The binder studied here covers a mixed surface of a DUF3192 domain-containing protein from Cyanobacteriota: strands carrying aromatic side chains, bordered by helices and loops with charged and polar residues. No experiment backs the structures or binding outcomes below; all are computed predictions.

Target sequence: MVAGGSVLALAALLISPNINPDQAQEAEAFTCIRQEQPKSLVSRDQVKKLLDTDLQAPKATVQEFLHAPYCVLSPGKTEAGLPAEREAYPLEFDPQTWLVVLYDGDRYVGYDFRFR

Starting binder sequence: SAFLRLLRKLAKKLIRMDLELTAMSPENEEAARRLRKVRRISRFVRENYGSLSYEQLAAIYEAVQ

Structure prediction before any mutation:
């Protein structure tokens, strides 16, 4: 006797045959390599100020208004392919979305937003 | 991947729209309605991108342009 109708249906619901492999890659992109400030959040005003900050501004200038990041992520690359350190800030108004700030050494070189 | 690049472009667009609509007057009812829609779309994409096809994500991206 196969009581598997319910069990198979539950297994099918738990195992999606169309799992997008990009979801696994995106989840890994949120892995902190170093925790910094567990309570770090950024407001809309802080995000606007970052968007108005010229590229190549000193990292210290950016951190004056963003403060310490929630964490440091594994290194990434800019759109131009340059290596970059990545620092993550959850958004206060949507904490499951992270602002990711990119630095080349001591210089701000870009930003991105990542859905968790 | 092309999917992830599109996802990141969409995320950036949605956040910029949120900032822009939030900066408008609180009495602007149309801006408030649009802001609620932007936030619903953001939540939907965040919760479901693992199940979306590229074509579905692209359709969402076009709809918010």
């Amino acid at each position: 006797m196969v009581a598997g109708g319910s069990v198979l249906a539950l297994a099918a619901l738990l195992i999606s045959p169309n799992i997008n492999p990009d979801q696994a890659q995106e989840a890994e992109a949120f892995t902190c390599i170093r925790q910094e400030q567990p309570k770090s959040l950024v407001s809309r005003d802080q995000v606007k100020k970052l968007l108005d900050t010229d590229l190549q501004a000193p990292k210290a200038t950016v951190q004056e208004f963003l403060h310490a990041p929630y964490c440091v992520l594994s290194p990434g690359k800019t759109e131009a392919g340059l290596p970059a350190e990545r620092e993550a800030y959850p958004l206060e108004f949507d904490p499951q979305t992270w602002l990711v700030v990119l630095y080349d050494g001591d210089r701000y070189v870009g930003y991105d937003f990542r859905f968790r | 991947s092309a999917f992830l690049r599109l996802l990141r472009k969409l995320a950036k667009k949605l956040i910029r729209m949120d900032l822009e609509l939030t900066a408008m007057s609180p009495e602007n009812e149309e801006a408030a309605r649009r802001l609620r829609k932007v936030r619903r779309i953001s939540r939907f994409v965040r919760e479901n991108y693992g199940s979306l096809s590229y074509e579905q994500l692209a359709a969402i991206y076009e709809a918010v342009q």

The binder, a 65-residue minibinder, meets this surface with two helices. Each mutant is built from the running best and compared with it, beginning with the starting design.

## Mutant 1: L7A/I15V/L19G

Three side chains in binder helix 1 shrink. L7 rests on target F115, I15 on target L91 and F113, and L19 on target R44, V47 and K48. As a result of these changes, much predicted affinity is lost. No reliable binding arrangement emerges. Lost hydrophobic surface and a helix-loosening glycine are plausible causes, but cannot be separated.

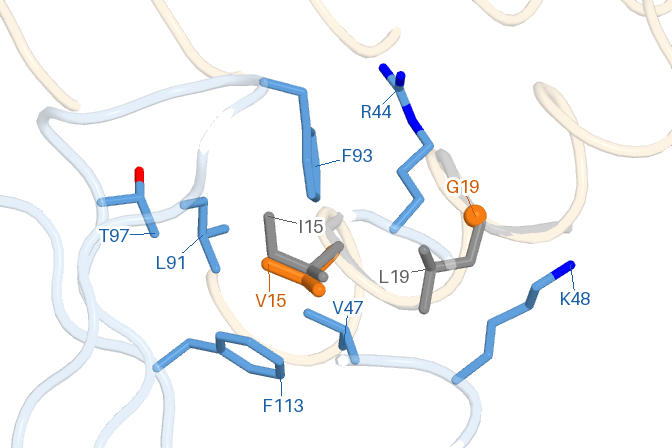
I15V and L19G laid onto the earlier pose near target R44, K48 and F113, with old side chains gray, new ones orange and target residues blue. Here and below, any dashes link polar atoms that lie close in one sampled model; the discussion ignores those that don't recur across predictions.

## Mutant 2: R8M/K12R/V45P

Binder R8 forms a salt bridge with target E26 and lies against the like-charged R114. Binder K12 contacts target Y111 and F113, and binder V45 contacts target F115. Once these changes are made, the predicted interaction is severely undermined, and the binder cannot be placed with confidence. Methionine cannot form a salt bridge and proline may distort helix 2, though neither is tested alone.

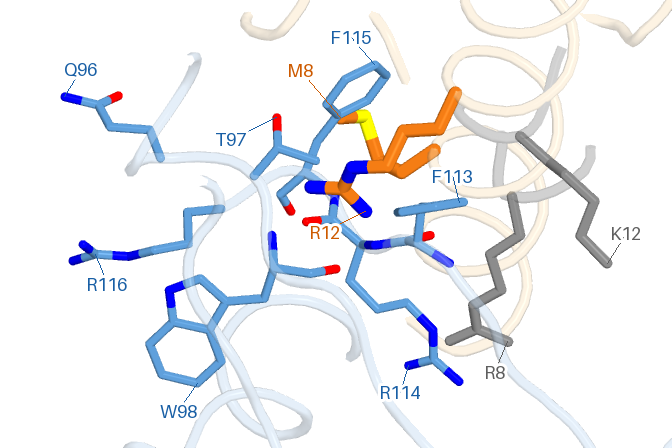
K12R and R8M laid onto the earlier pose near target F113, R114 and F115.

## Mutant 3: A11S/I15M/R46Q

Binder A11 sits against target F113 and F115, and I15 against target L91 and F113. Binder R46 pairs with target D94, hydrogen-bonds to Q96 and leans on F115. The modeled complex suggests that these changes greatly loosen binding. The binder adopts another pose, with all three new residues on the target's hydrophobic N-terminal stretch, between A9 and L14, and M15 also reaching target F115. Together they probably spoil the original fit.

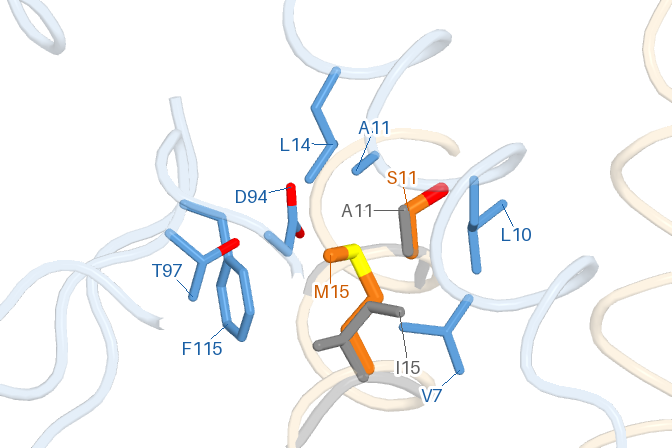
I15M and A11S near target L10, A11 and L14, with the old binder laid onto the new pose.

## Mutant 4: A11P/D18T/Y49H

Besides binder A11 on the phenylalanines, this mutant alters D18, which pairs with target R44 and touches F93, and Y49, which lies on target Q23 and E26. As a result, predicted affinity falls sharply, with no trustworthy pose. A proline within helix 1 and the lost charge at position 18 are both suspects.

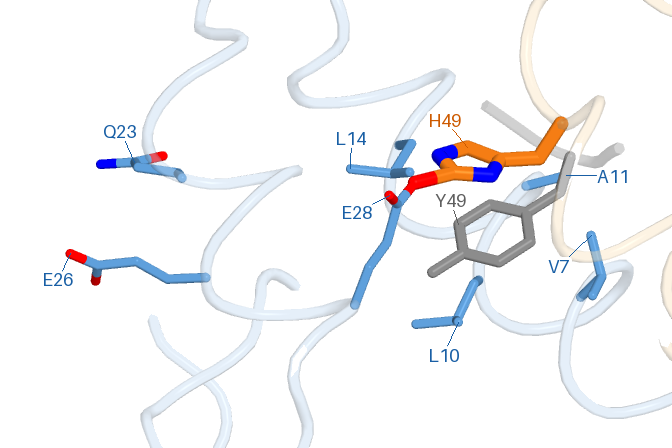
Y49H with nearby target residues, including Q23, E26 and E28.

## Mutant 5: S42R

Binder S42, in helix 2, only grazes target F115. Once S42R is made, the predicted interaction is strengthened. The arginine lies along target F115 and D94 and forms a salt bridge with the latter. It probably fills space that serine leaves empty, although the roles of bulk and charge are not separated here. S42R is carried forward in the new running best.

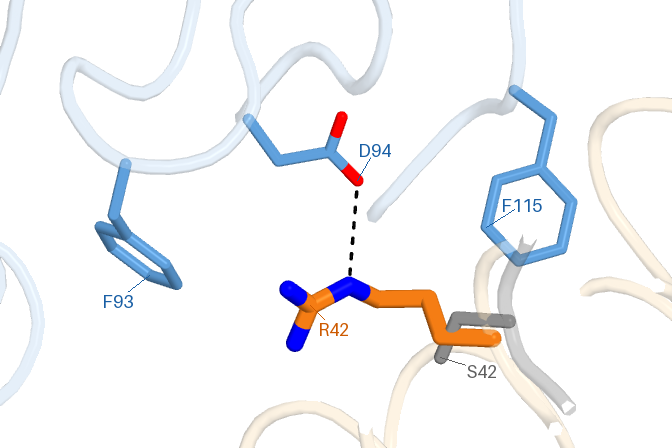
S42R beside target F93, D94 and F115.

## Mutant 6: D18E

Binder D18 pairs with target R44 beside F93, and glutamate adds one methylene to it. The modeled complex suggests that D18E loosens binding. E18 still touches F93, but the salt bridge is absent and binder I15 leaves target L91. The charge is unchanged, so side-chain length seems to matter.

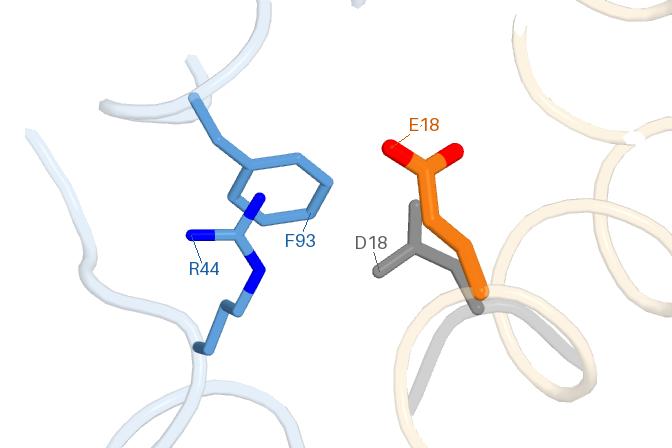
D18E beside target R44 and F93.

## Mutant 7: R46M

Binder R46 makes polar bonds to target D94 and Q96 while resting on Q96 and F115. As a result of R46M, predicted affinity is lost. Methionine keeps the packing but neither polar bond, and a new contact between binder F44 and target A11 does not compensate. The charged tip of arginine appears to be valuable here.

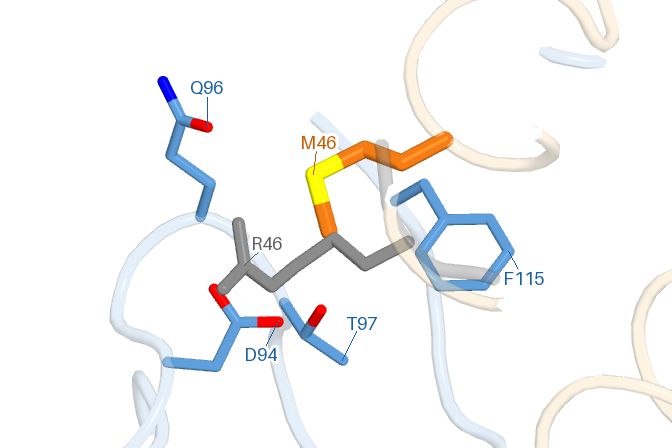
R46M among target D94, Q96, T97 and F115.

## Mutant 8: R42L

Binder R42 contacts target F115 and pairs with D94. Once R42L is made, the predicted interaction is preserved at about the level of the running best. Leucine keeps the F115 contact without the salt bridge. Binder T22 gains a hydrogen bond to target R44, while binder L4, A11 and I15 lose some packing. Covering F115 may therefore matter more than charge at this position. The running best keeps R42.

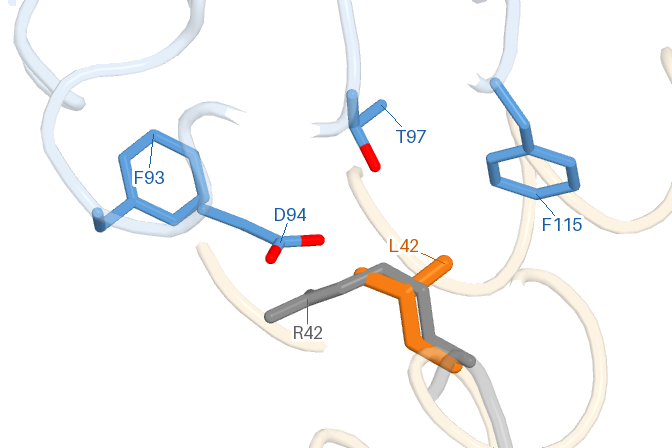
R42L near target F93, D94 and F115.

## Mutant 9: S51Q

Binder S51, at the end of helix 2, has no lasting contact with the target. The modeled complex suggests that S51Q leaves binding essentially unchanged. Glutamine just brushes target N18, probably too lightly to matter, and is not kept.

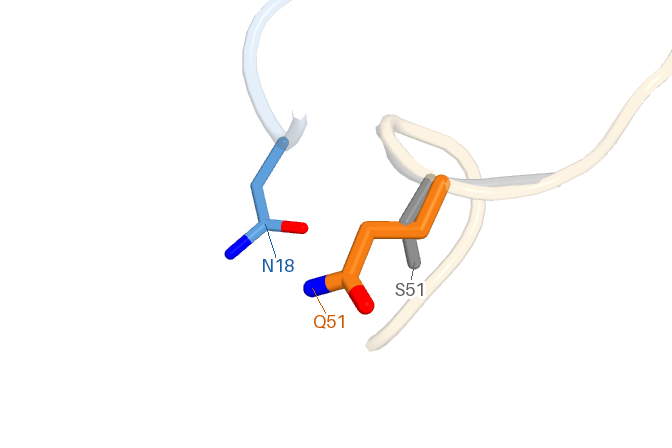
S51Q near target N18.

## Mutant 10: L52R

Binder L52 lies in a loop and does not consistently touch the target. With L52R, predicted affinity is neither gained nor lost. Arginine also finds no partner, which likely explains the result, although binder T22 gains a hydrogen bond to target R44. L52 stays.

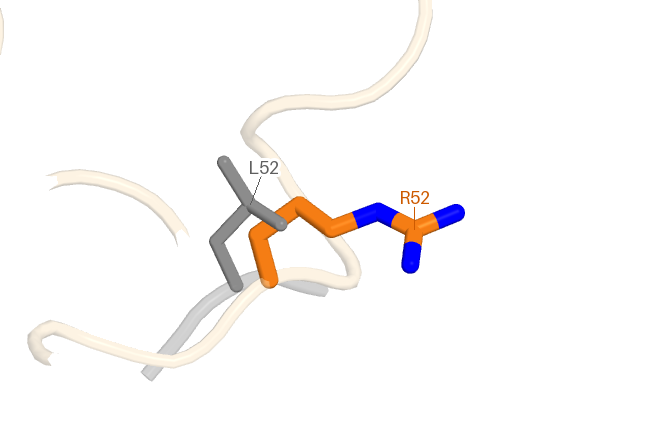
L52R, with no target residue close enough to be drawn.

## Mutant 11: Y49S

Binder Y49 lays its ring on target Q23 and E26. Once Y49S is made, the predicted interaction is largely preserved. Serine makes no persistent contact, and binder I15 loses touch with target F93. The ring seems to contribute little on this polar edge, a reminder that a visible contact need not be an important one. Y49 stays.

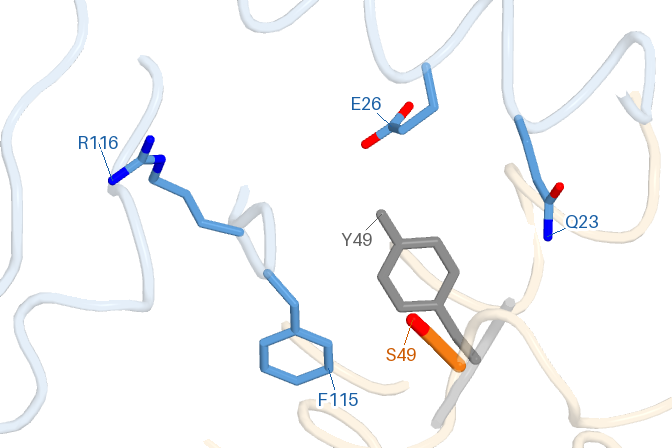
Y49S near target Q23, E26, F115 and R116.

## Mutant 12: L7W

Binder L7 rests on target F115. The modeled complex suggests that L7W loosens binding greatly. Tryptophan still touches F115, and binder R46 gains a hydrogen bond to target T97. However, binder R8 comes away from target R114, and binder I15 from target L91 and F93. The large ring probably disturbs the seating of helix 1.

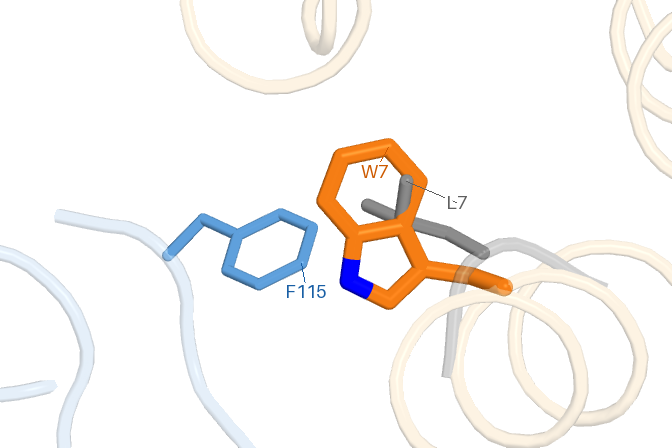
L7W against target F115.

## Mutant 13: R16W

Binder R16 hydrogen-bonds to target Y111. With R16W, predicted affinity stays about the same. Tryptophan gives up that bond and settles against target L51, so a hydrophobic contact may offset a polar one. Unlike position 7, this site accommodates the large ring. The running best keeps R16.

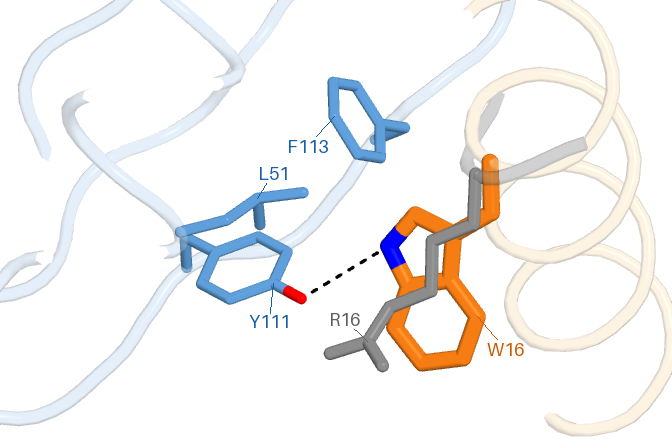
R16W near target L51, Y111 and F113.

## Mutant 14: F3L/L7V/D18E

Binder F3 touches target D22, L7 touches target F115, and D18 pairs with target R44. Once these changes are made, the predicted interaction is undermined. L3 only skims D22, V7 stays on F115, and binder G50 gains a backbone hydrogen bond to target N20. Binder I15 loses target L91 and F93, and binder Y49 loses target E26. D18E may contribute, but E18 keeps its salt bridge here, so losing that bridge cannot be the general explanation.

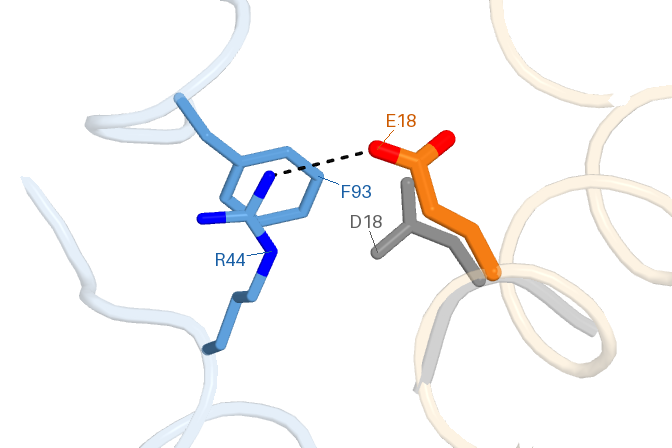
D18E near target R44 and F93, with the old binder laid onto the new pose.

## Mutant 15: K12R/D18E/S51E

In the running best, binder K12 pairs with target E79 and lies on Y111 and F113. Binder D18 pairs with target R44, and binder S51 is free. The modeled complex suggests that these changes loosen binding greatly. R12 keeps the aromatic contacts but pairs with target D112 instead, E18 keeps R44, and E51 grazes target S16, N18 and N20. Binder I15 again leaves target L91. These modest shifts do not explain so large a drop.

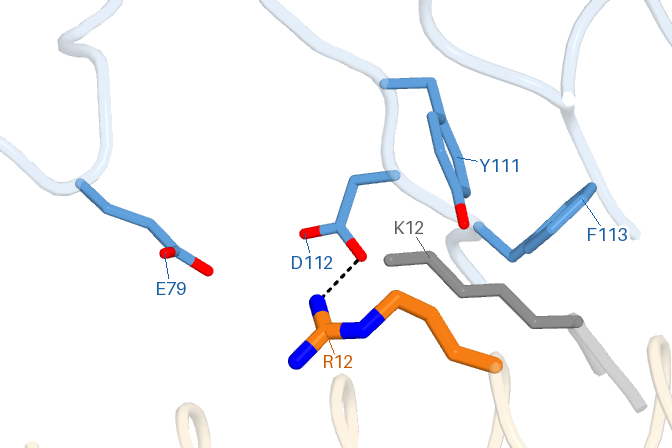
K12R among target E79, Y111, D112 and F113.

## Mutant 16: T22Y/A23E/R39E

Binder T22 touches target R44, binder A23 has no regular partner, and binder R39 holds its positive charge close to that same R44. As a result of these changes, predicted affinity is gained. Y22 lies against R44, E23 brushes target K48, and E39 forms a salt bridge with R44. Replacing repulsion with attraction is an appealing explanation, but no change is isolated. All three are carried forward in the new running best.

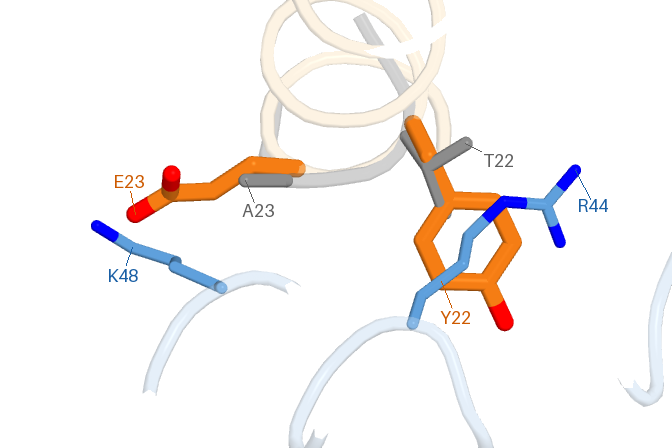
T22Y and A23E near target R44 and K48, with the old binder laid onto the new pose.

## Mutant 17: L4R

Binder L4 lies on the acidic target residues D22 and E26. Once L4R is made, the predicted interaction is about as strong as in the running best. Arginine touches target Q25 and E26 without forming a salt bridge. Binder R8 loses its own bridge to E26, and binder Y49 leaves target Q23. The added charge apparently brings no net benefit, and L4 stays.

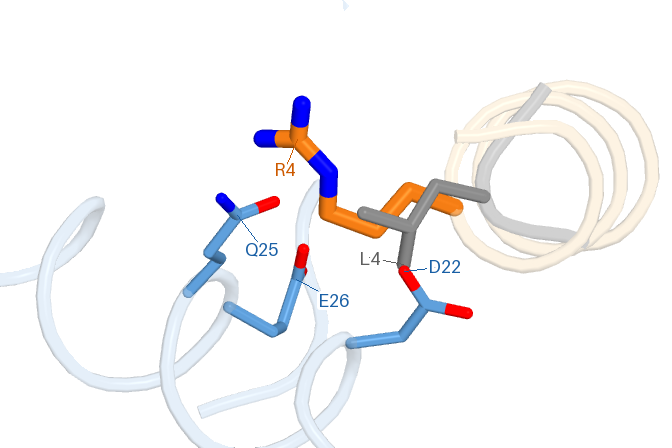
L4R near target D22, Q25 and E26.

## Mutant 18: L4F

Binder L4, on target D22 and E26, now becomes aromatic. The modeled complex suggests that L4F does not appreciably change binding. Phenylalanine keeps both contacts and adds target Q23, which binder Y49 loses. This polar edge seems to accept varied side chains without rewarding them, and L4 again stays.

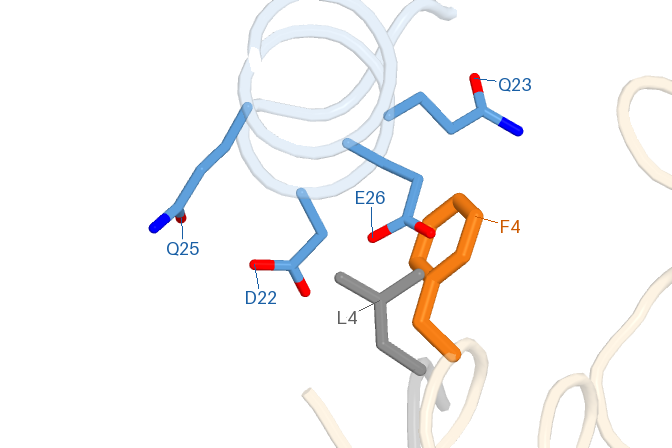
L4F near target D22, Q23, Q25 and E26.

## Mutant 19: R42K

Binder R42 now contacts target F93, D94 and F115 and pairs with D94. As a result of R42K, predicted affinity is lost. Lysine keeps the salt bridge and F115 but not F93. Binder R46 gains a hydrogen bond to target T97, while binder I15, E39 and Y49 lose target F93, R44 and F115, respectively. Since leucine was tolerated in an earlier background, a broad or branched side chain may fit here better than slender lysine, regardless of charge.

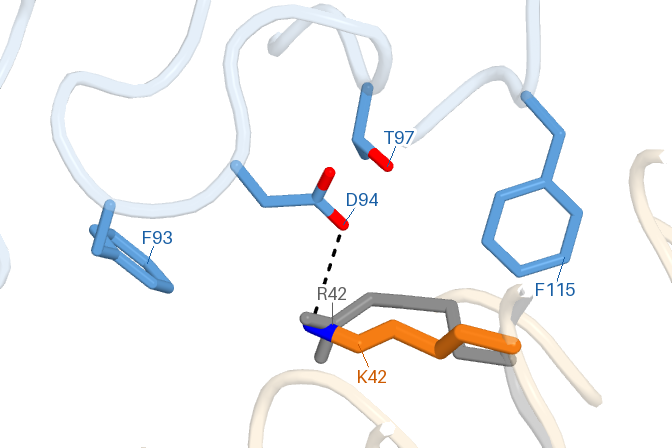
R42K near target F93, D94, T97 and F115.

## What this target asks of a binder

The overall best is mutant 16, which carries T22Y/A23E/R39E together with S42R. Its modeled interface is confident, and it is predicted to bind far better than the starting design.

Final binder sequence: SAFLRLLRKLAKKLIRMDLELYEMSPENEEAARRLRKVERIRRFVRENYGSLSYEQLAAIYEAVQ

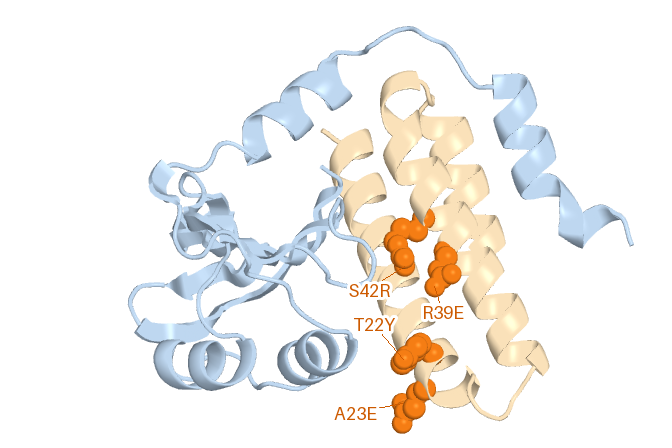
The final complex, with the target pale blue, the binder pale orange and side chains that differ from the start as orange spheres.

The predictions favor close packing over target F93, F113 and F115, supplied by binder L7, A11, I15 and V45, with K12 and L19 alongside. Leucine suits position 7, where tryptophan is strongly disfavored. Support for the others comes only from contacts and combined changes.

Around this center, the predictions favor complementary charge. Target R44 is met by binder D18 and E39, with Y22 against it, although the changes at 22, 23 and 39 are supported only as a group. Target D94 and Q96 are served better by arginine than methionine at binder position 46. At position 42, arginine outperforms serine and lysine, and leucine roughly matches it.

Binder positions 4, 16, 49, 51 and 52 tolerate the single changes tried, with no predicted gain. The predictions argue against lengthening D18 to glutamate or shrinking several hydrophobic side chains at once and, less directly, against prolines in the contacting helices.